# Shaping a nanobody against a DUF6883 protein

The target is a DUF6883 domain-containing protein from Dolichospermum, possibly just one domain of it.

Target sequence: YISVMTIPSNLVIQDAKITKYLLVYQPKSDKSGYLALAGYNLYNWEILKSDIIKAVEGSEIADVTPTGYGTQFTVKNQWHGPNGRLLRVITIWQQGQ

Starting nanobody: QVQLVESGGGLVQAGGSLRLSCAASGSIDYNGRVGWYRQAPGKERELVAAISIAGRTDYADSVKGRFTISRDNAKNTVYLQMNSLKPEDTAVYYCNFRVESLFPNSSGDVDYWGKGTPVTVSS

Folding the sequences together gives this model.
């Protein structure tokens, strides 16, 4: 018997997470290079937002980690970006108390 | 869960070459990096070389110009070409795969480690 938890369908991502972090070069833990390989950039950032939400909503939760302020859920997804490249993506979501 | 298996280690004379391979049981095509660390007896494990999914490389100063890291994502394999080997390169070499979440920051990163492959460079 295995119980499977899924992510709810009303996820919110702040626009600044995408436009100021994910698609902007960072000296450490840069995400923008990987996303650019799949055709995402600041000009099509809204497509990235939509693709992340679409991929994650209803997904199986891969890992659950307790925190001081609630629980973190790890989700693993894959999809094809605007240029057709397959992306393998891990996201972590916070559910508060 | 990804398993990493190193191969290609062994005994070699100073000035010689070895090519290490690291085979992953699953995809390594994630945001993050793959690389090689080494540990000699009585010393701390140190970074040797790493390569990100976007192709950026990082080398320890002691191996620059002699070692080359490469990756083949389709085969889920990482290579370390080691040329002009010195006795100081004697160590156990470990493959590492660091998977980075898209968000949040580094707190969600996961490291996978191989069991290591010994390399001995005789003078």

Every structure and outcome here is computed, and none has experimental confirmation. Residues are numbered sequentially along each chain, without an antibody numbering scheme.

The binder starts with all three CDR loops on the target. In CDR3, L102 and F103 pair their backbones with a target strand at I90 and I92, and their side chains rest on a largely hydrophobic patch around target L22. CDR1 reaches target R85 and R88, while CDR2 lies against target G33 and Y34. Each candidate modifies the incumbent, the best design so far.

## A54V

Binder A54, in CDR2, rests on target G33. Does A54V weaken predicted binding?

Result: No, it strengthens it, and this candidate becomes the incumbent. Valine keeps G33 and also reaches target L37. Glycine has no side chain, which probably leaves room for the extra nonpolar bulk.

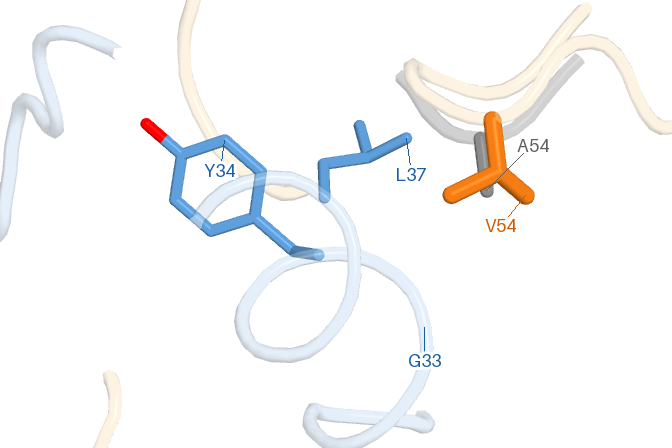
A54V beside target G33, Y34 and L37, with the old side chain gray, the new one orange and target residues blue. Each close-up shows one of several predicted models, with close polar atoms joined by dashes; the discussion ignores those that don't recur across predictions.

## N31D

In CDR1, N31 hydrogen-bonds to the backbone of target D30 and touches target Y34. Is the N31D variant a weaker or stronger partner?

Result: Weaker, the model suggests, so the incumbent stays. Aspartate gains a salt bridge with target K31 but loses the hydrogen bond, and binder E100 loses one to target S29. A negative charge near target D30 may cost more than the bridge earns.

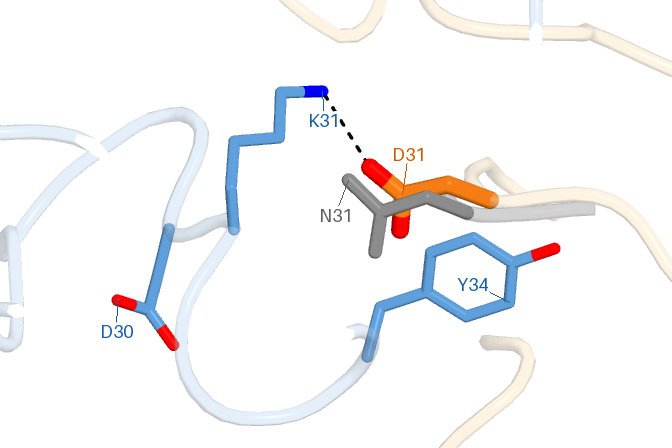
N31D with target D30, K31 and Y34.

## N105V

CDR3's N105 only grazes target Y21, S29 and K31. Should N105V keep, gain or lose predicted binding?

Result: Likely to keep it, and the incumbent stays. Valine settles against Y21, while binder L102 trades target T91 for K31. These small shifts may cancel.

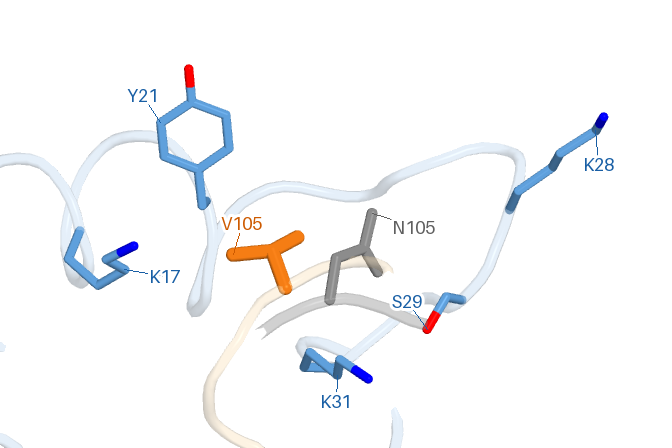
N105V near target Y21, S29 and K31.

## D29E, Y30E, N31R and F103Y

Binder D29 forms salt bridges with target R85 and R88, Y30 leans on R88, and N31 meets target D30 and Y34. F103 lies against target K17, L22, T91 and W93. Would you expect these replacements to loosen the modelled hold?

Result: Yes, it loosens greatly, and they are dropped. No reliable pose emerges, so the loss cannot be traced to any one replacement.

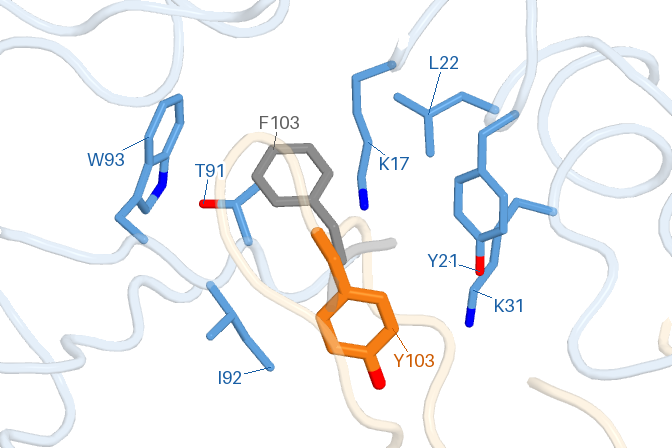
F103Y among target K17, L22, T91 and W93.

## I53E, L102Q, N105A and S106R

Binder I53 touches target Y34, and L102 nestles among target L22, L35, I52, V89 and T91. N105 makes glancing contact, and S106 has no steady partner. Does this set make the binder stickier?

Result: No, it is predicted to be far less sticky, with no dependable pose, and is discarded. Polar groups at two hydrophobic contacts are plausible causes, though neither is tested alone.

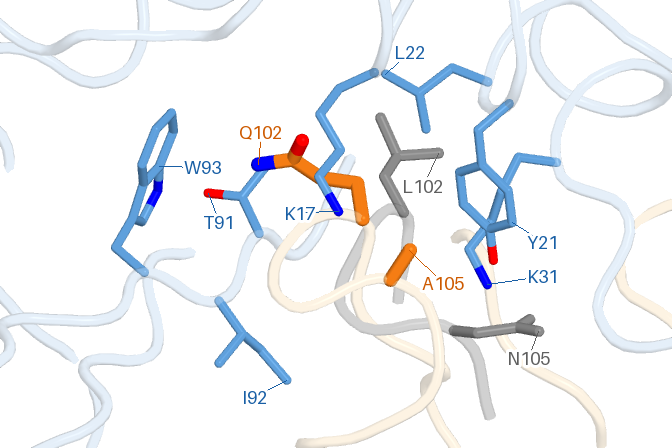
L102Q and N105A near target Y21, L22, K31 and T91.

## S27Q, D29R, Y30R and S106N

Binder S27, D29 and Y30 all contact target R88, D29 also pairs with R85, and S106 has no regular contact. Do these replacements weaken predicted binding?

Result: Yes, severely, and the incumbent stays. The model cannot place the binder with confidence. Two new arginines facing the target's arginines could repel them.

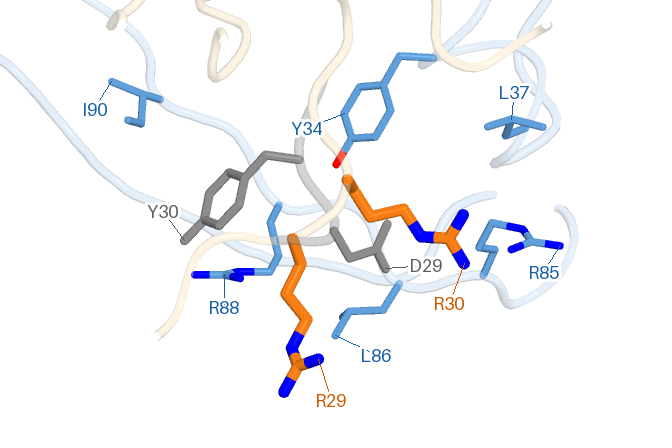
D29R and Y30R near target R85, R88 and I90.

## L102Y

Binder L102 fills the hollow lined by target L22, L35, I52, V89 and T91. Is the L102Y variant a weaker or stronger partner?

Result: Far weaker in the prediction, and it is dropped. This replacement alone leaves no convincing pose. The pocket probably fits leucine too closely to accept a rigid ring with a polar tip.

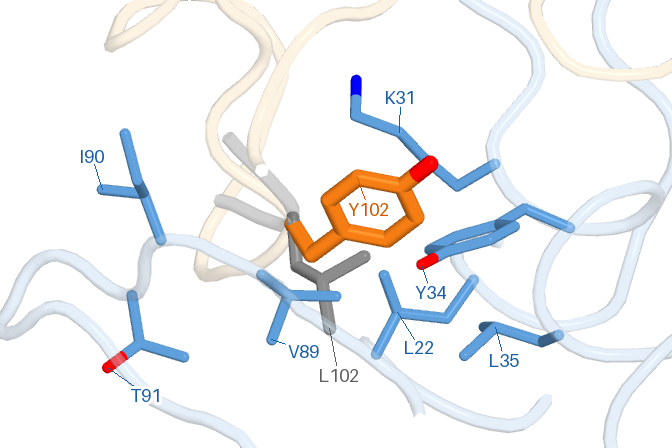
L102Y among target L22, L35, V89 and T91.

## D29Y

Binder D29 pairs its charge with target R85 and R88. Is D29Y expected to keep, gain or lose binding?

Result: Likely to lose binding, so aspartate stays. Tyrosine touches target K76, R88, V89 and I90, but both salt bridges vanish, and binder S27 and Y30 leave R88. Broader contact apparently cannot replace the charge pairing.

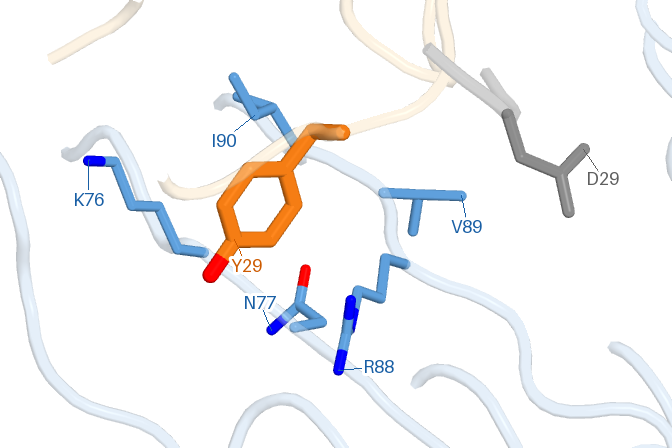
D29Y, with the old binder laid onto the new pose, near target K76, R88, V89 and I90.

## S27R, Y30V, S101Q and P104S

Binder S27 and Y30 contact target R88. S101 touches target I90 and I92 and makes a backbone hydrogen bond to target K31, while P104 rests on I92. Would this set loosen the modelled hold?

Result: Yes, it loosens, and the incumbent stays. R27 puts a positive charge beside R88, and binder D29 loses R85. Although V30 adds I90, Q101 retains only I92, which S104 scarcely reaches. Any of these losses could contribute.

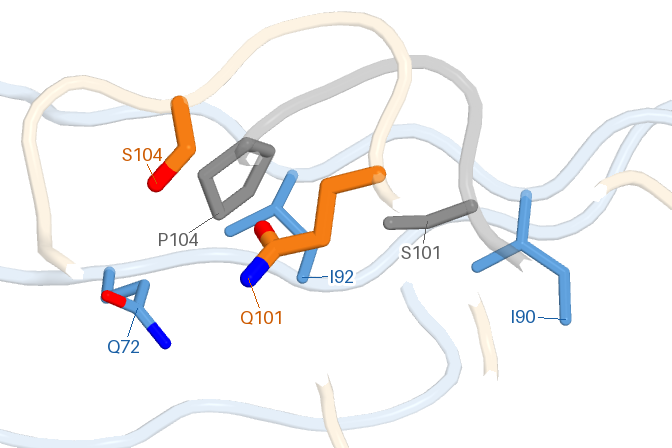
S101Q and P104S near target Q72, I90 and I92.

## S101T

Binder S101 sits against target I90 and I92, with a backbone hydrogen bond to target K31. Does S101T make the binder stickier?

Result: Yes, stickier by prediction, giving a new incumbent. The partners are unchanged, so they do not explain the gain. Threonine's methyl may fit the isoleucines more snugly, or its branching may favor a strand-like backbone.

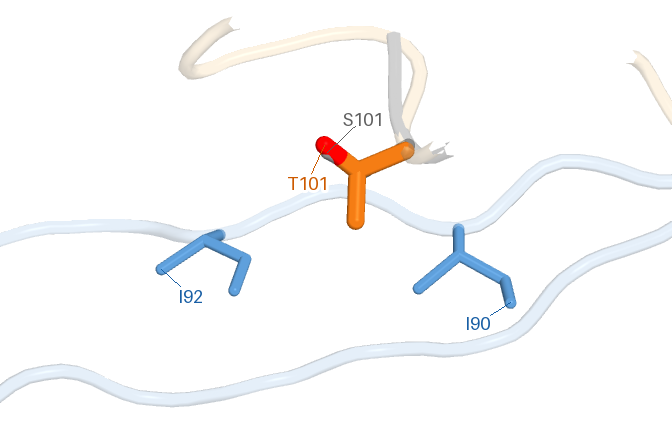
S101T against target I90 and I92.

## N31I, I53V, N105D and S106D

Binder N31 and I53 both touch target Y34, and N31 hydrogen-bonds to target D30. In this incumbent, N105 hydrogen-bonds to target Y21 and S29, while S106 has no steady contact. Does this set weaken predicted binding?

Result: No, it strengthens it, and all four replacements join the incumbent. I31 lies against target K31 and Y34, and V53 keeps Y34. D105 rests on Y21 with a backbone hydrogen bond to S29, while D106 remains unpartnered. Nonpolar packing or extra negative charge near the target's lysines may help, but the credit cannot be divided.

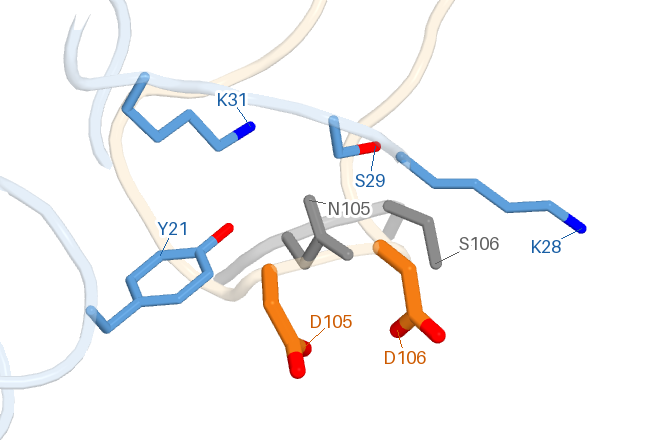
N105D and S106D near target Y21, K28, S29 and K31.

## I31F, E100H, P104Y and G108S

Binder I31 touches target K31 and Y34, and E100 touches target S29 and forms a salt bridge with K31. P104 rests on target I92, which G108 brushes. Is this variant a weaker or stronger partner?

Result: Much weaker as modelled, and it is set aside. F31 and S108 keep the old partners, and Y104 adds target Q72 and Q94. However, H100 lacks the salt bridge, and binder D29 loses target R85 and Y34. The lost polar pairings may outweigh the added contact.

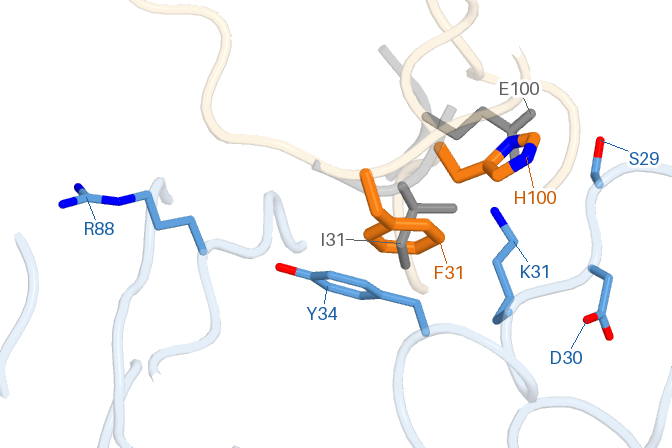
I31F and E100H near target S29, K31 and Y34.

## Y30F, F103Y, P104E and D105E

Binder Y30 touches target R88 and I90, and F103 touches L22, T91 and W93. P104 meets target I92, and D105 meets Y21 and S29. Should this candidate keep, gain or lose predicted binding?

Result: Likely to lose a great deal, so the incumbent stays. No trustworthy pose forms. F103Y has now appeared in two such sets, which raises suspicion without isolating it.

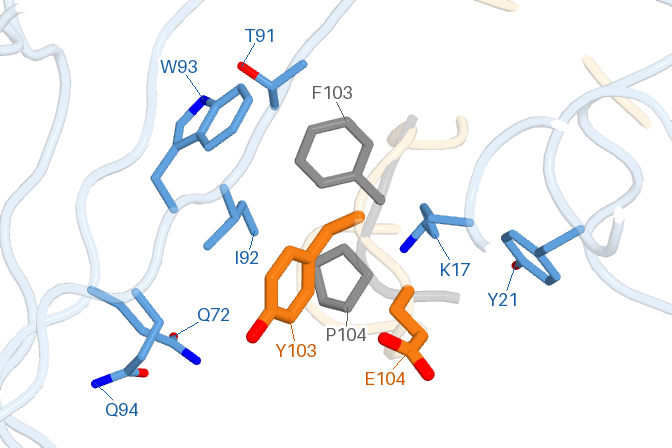
F103Y and P104E near target T91, I92, W93 and Q94.

## S27G, I31T, R56Q and L102I

Binder S27 touches target R88, I31 touches K31 and Y34, R56 skims Y25, and L102 occupies its pocket. Would you expect these replacements to loosen the modelled hold?

Result: Yes, sharply, and none is kept. With no credible pose, the cause is uncertain. Isoleucine branches closer to the backbone than leucine and might misfit the pocket.

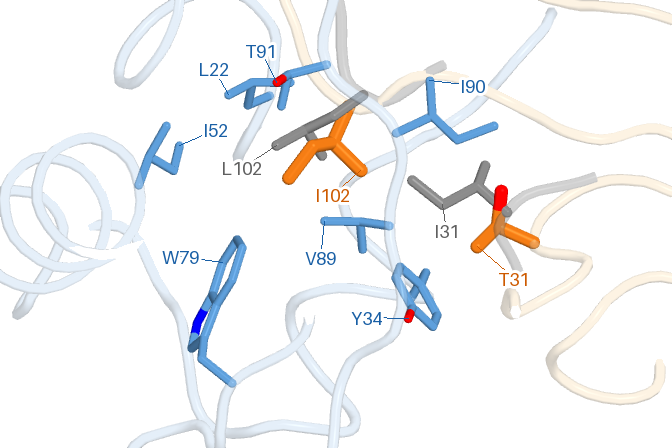
L102I and I31T near target L22, Y34, I52 and V89.

## P104Q

Binder P104 rests on target I92, just beyond the paired backbones. Does P104Q make the binder stickier?

Result: No, far less sticky in the model, so proline stays. The pose shifts: glutamine meets target K17, binder L102 now pairs with I92, and D29 loses both salt bridges. Proline's rigidity probably helps keep CDR3 aligned with the target strand.

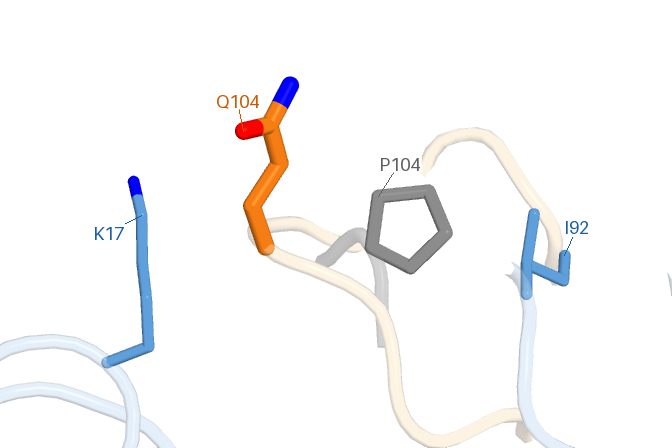
P104Q with target K17 and I92.

## Y30E, V54Q, E100H and F103I

Binder Y30 contacts target R88 and I90, V54 contacts G33 and L37, E100 pairs with K31, and F103 touches L22, T91 and W93. Does this set weaken predicted binding?

Result: Yes, greatly, and the incumbent stays. Four contact points change together and no reliable pose remains, so the blame cannot be assigned.

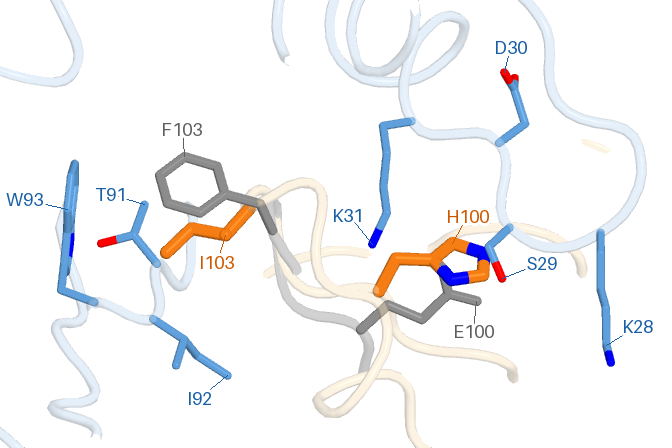
F103I and E100H near target S29, K31, T91 and W93.

## S27G

Binder S27 leans on target R88. Is S27G alone a weaker or stronger partner?

Result: Much weaker, the prediction says, and serine stays. Glycine makes no steady contact, and binder D29 loses its bridge to target R85. Added flexibility may unsettle CDR1, which could also have hurt the earlier set containing S27G.

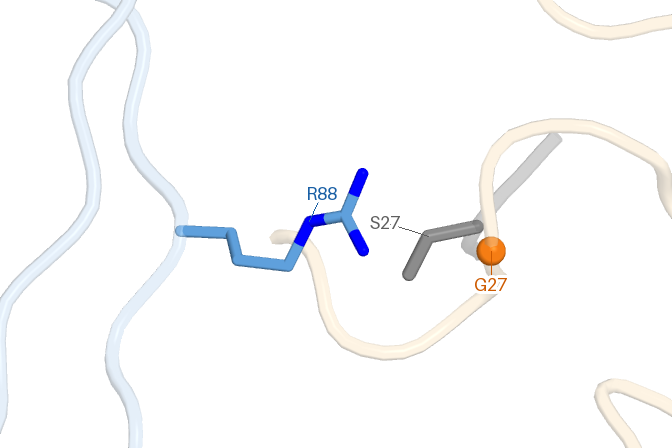
S27G beside target R88.

## V53L

Binder V53 sits against target Y34. Is V53L expected to keep, gain or lose binding?

Result: Likely to lose much of it, so valine stays. Leucine still touches Y34, but binder V54 leaves target G33, and D29 loses its backbone hydrogen bond to Y34. Isoleucine and valine both branch next to the backbone, so leucine's different shape may displace its neighbors.

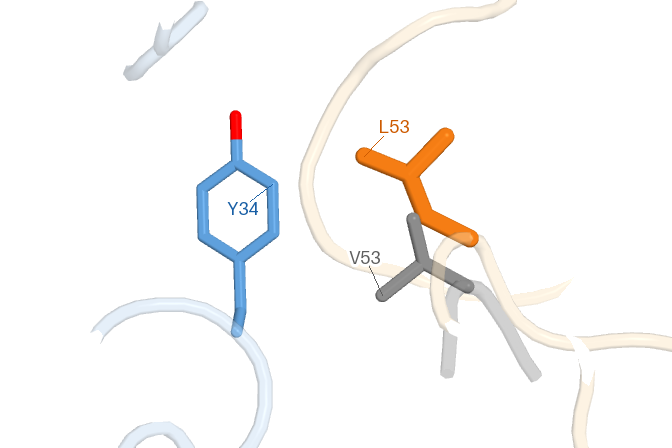
V53L against target Y34.

## The final design

The best design carries N31I, I53V, A54V, S101T, N105D and S106D. Its predicted binding is far better than the start's, with a moderately confident interface.

Final sequence: QVQLVESGGGLVQAGGSLRLSCAASGSIDYIGRVGWYRQAPGKERELVAAISVVGRTDYADSVKGRFTISRDNAKNTVYLQMNSLKPEDTAVYYCNFRVETLFPDDSGDVDYWGKGTPVTVSS

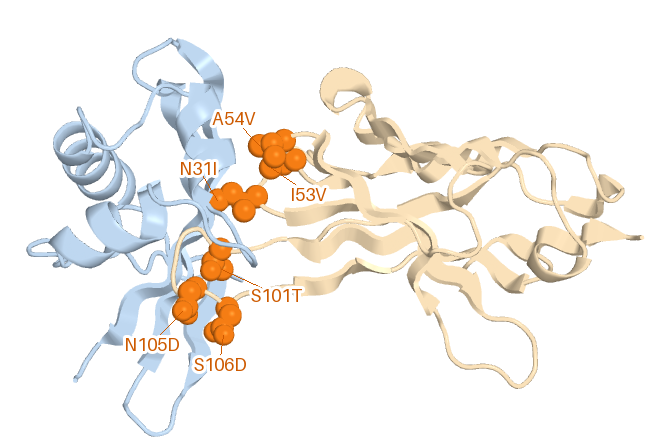
The final complex, with the target pale blue, the binder pale orange and side chains that differ from the start as orange spheres.

## What this target wants

The predictions favor a CDR3 paired with the target strand at I90 and I92. That means threonine at binder position 101, leucine in the pocket at 102 and proline at 104. F103 covers target L22, T91 and W93, though it is never replaced alone.

They also favor keeping the binder's acids opposite the target's bases: D29 against R85 and R88, with S27 alongside, and probably E100 against K31. Around target G33, Y34 and L37, compact branched nonpolar side chains do well, with the clearest evidence for binder V54. I31, V53, D105 and D106 are supported only as a group.

The replacements to avoid are tyrosine at binder positions 29 or 102, glycine at 27, aspartate at 31, leucine at 53, glutamine at 104 and, probably, positive charge facing target R88. In these models, added contacts seldom help when they disturb the existing fit.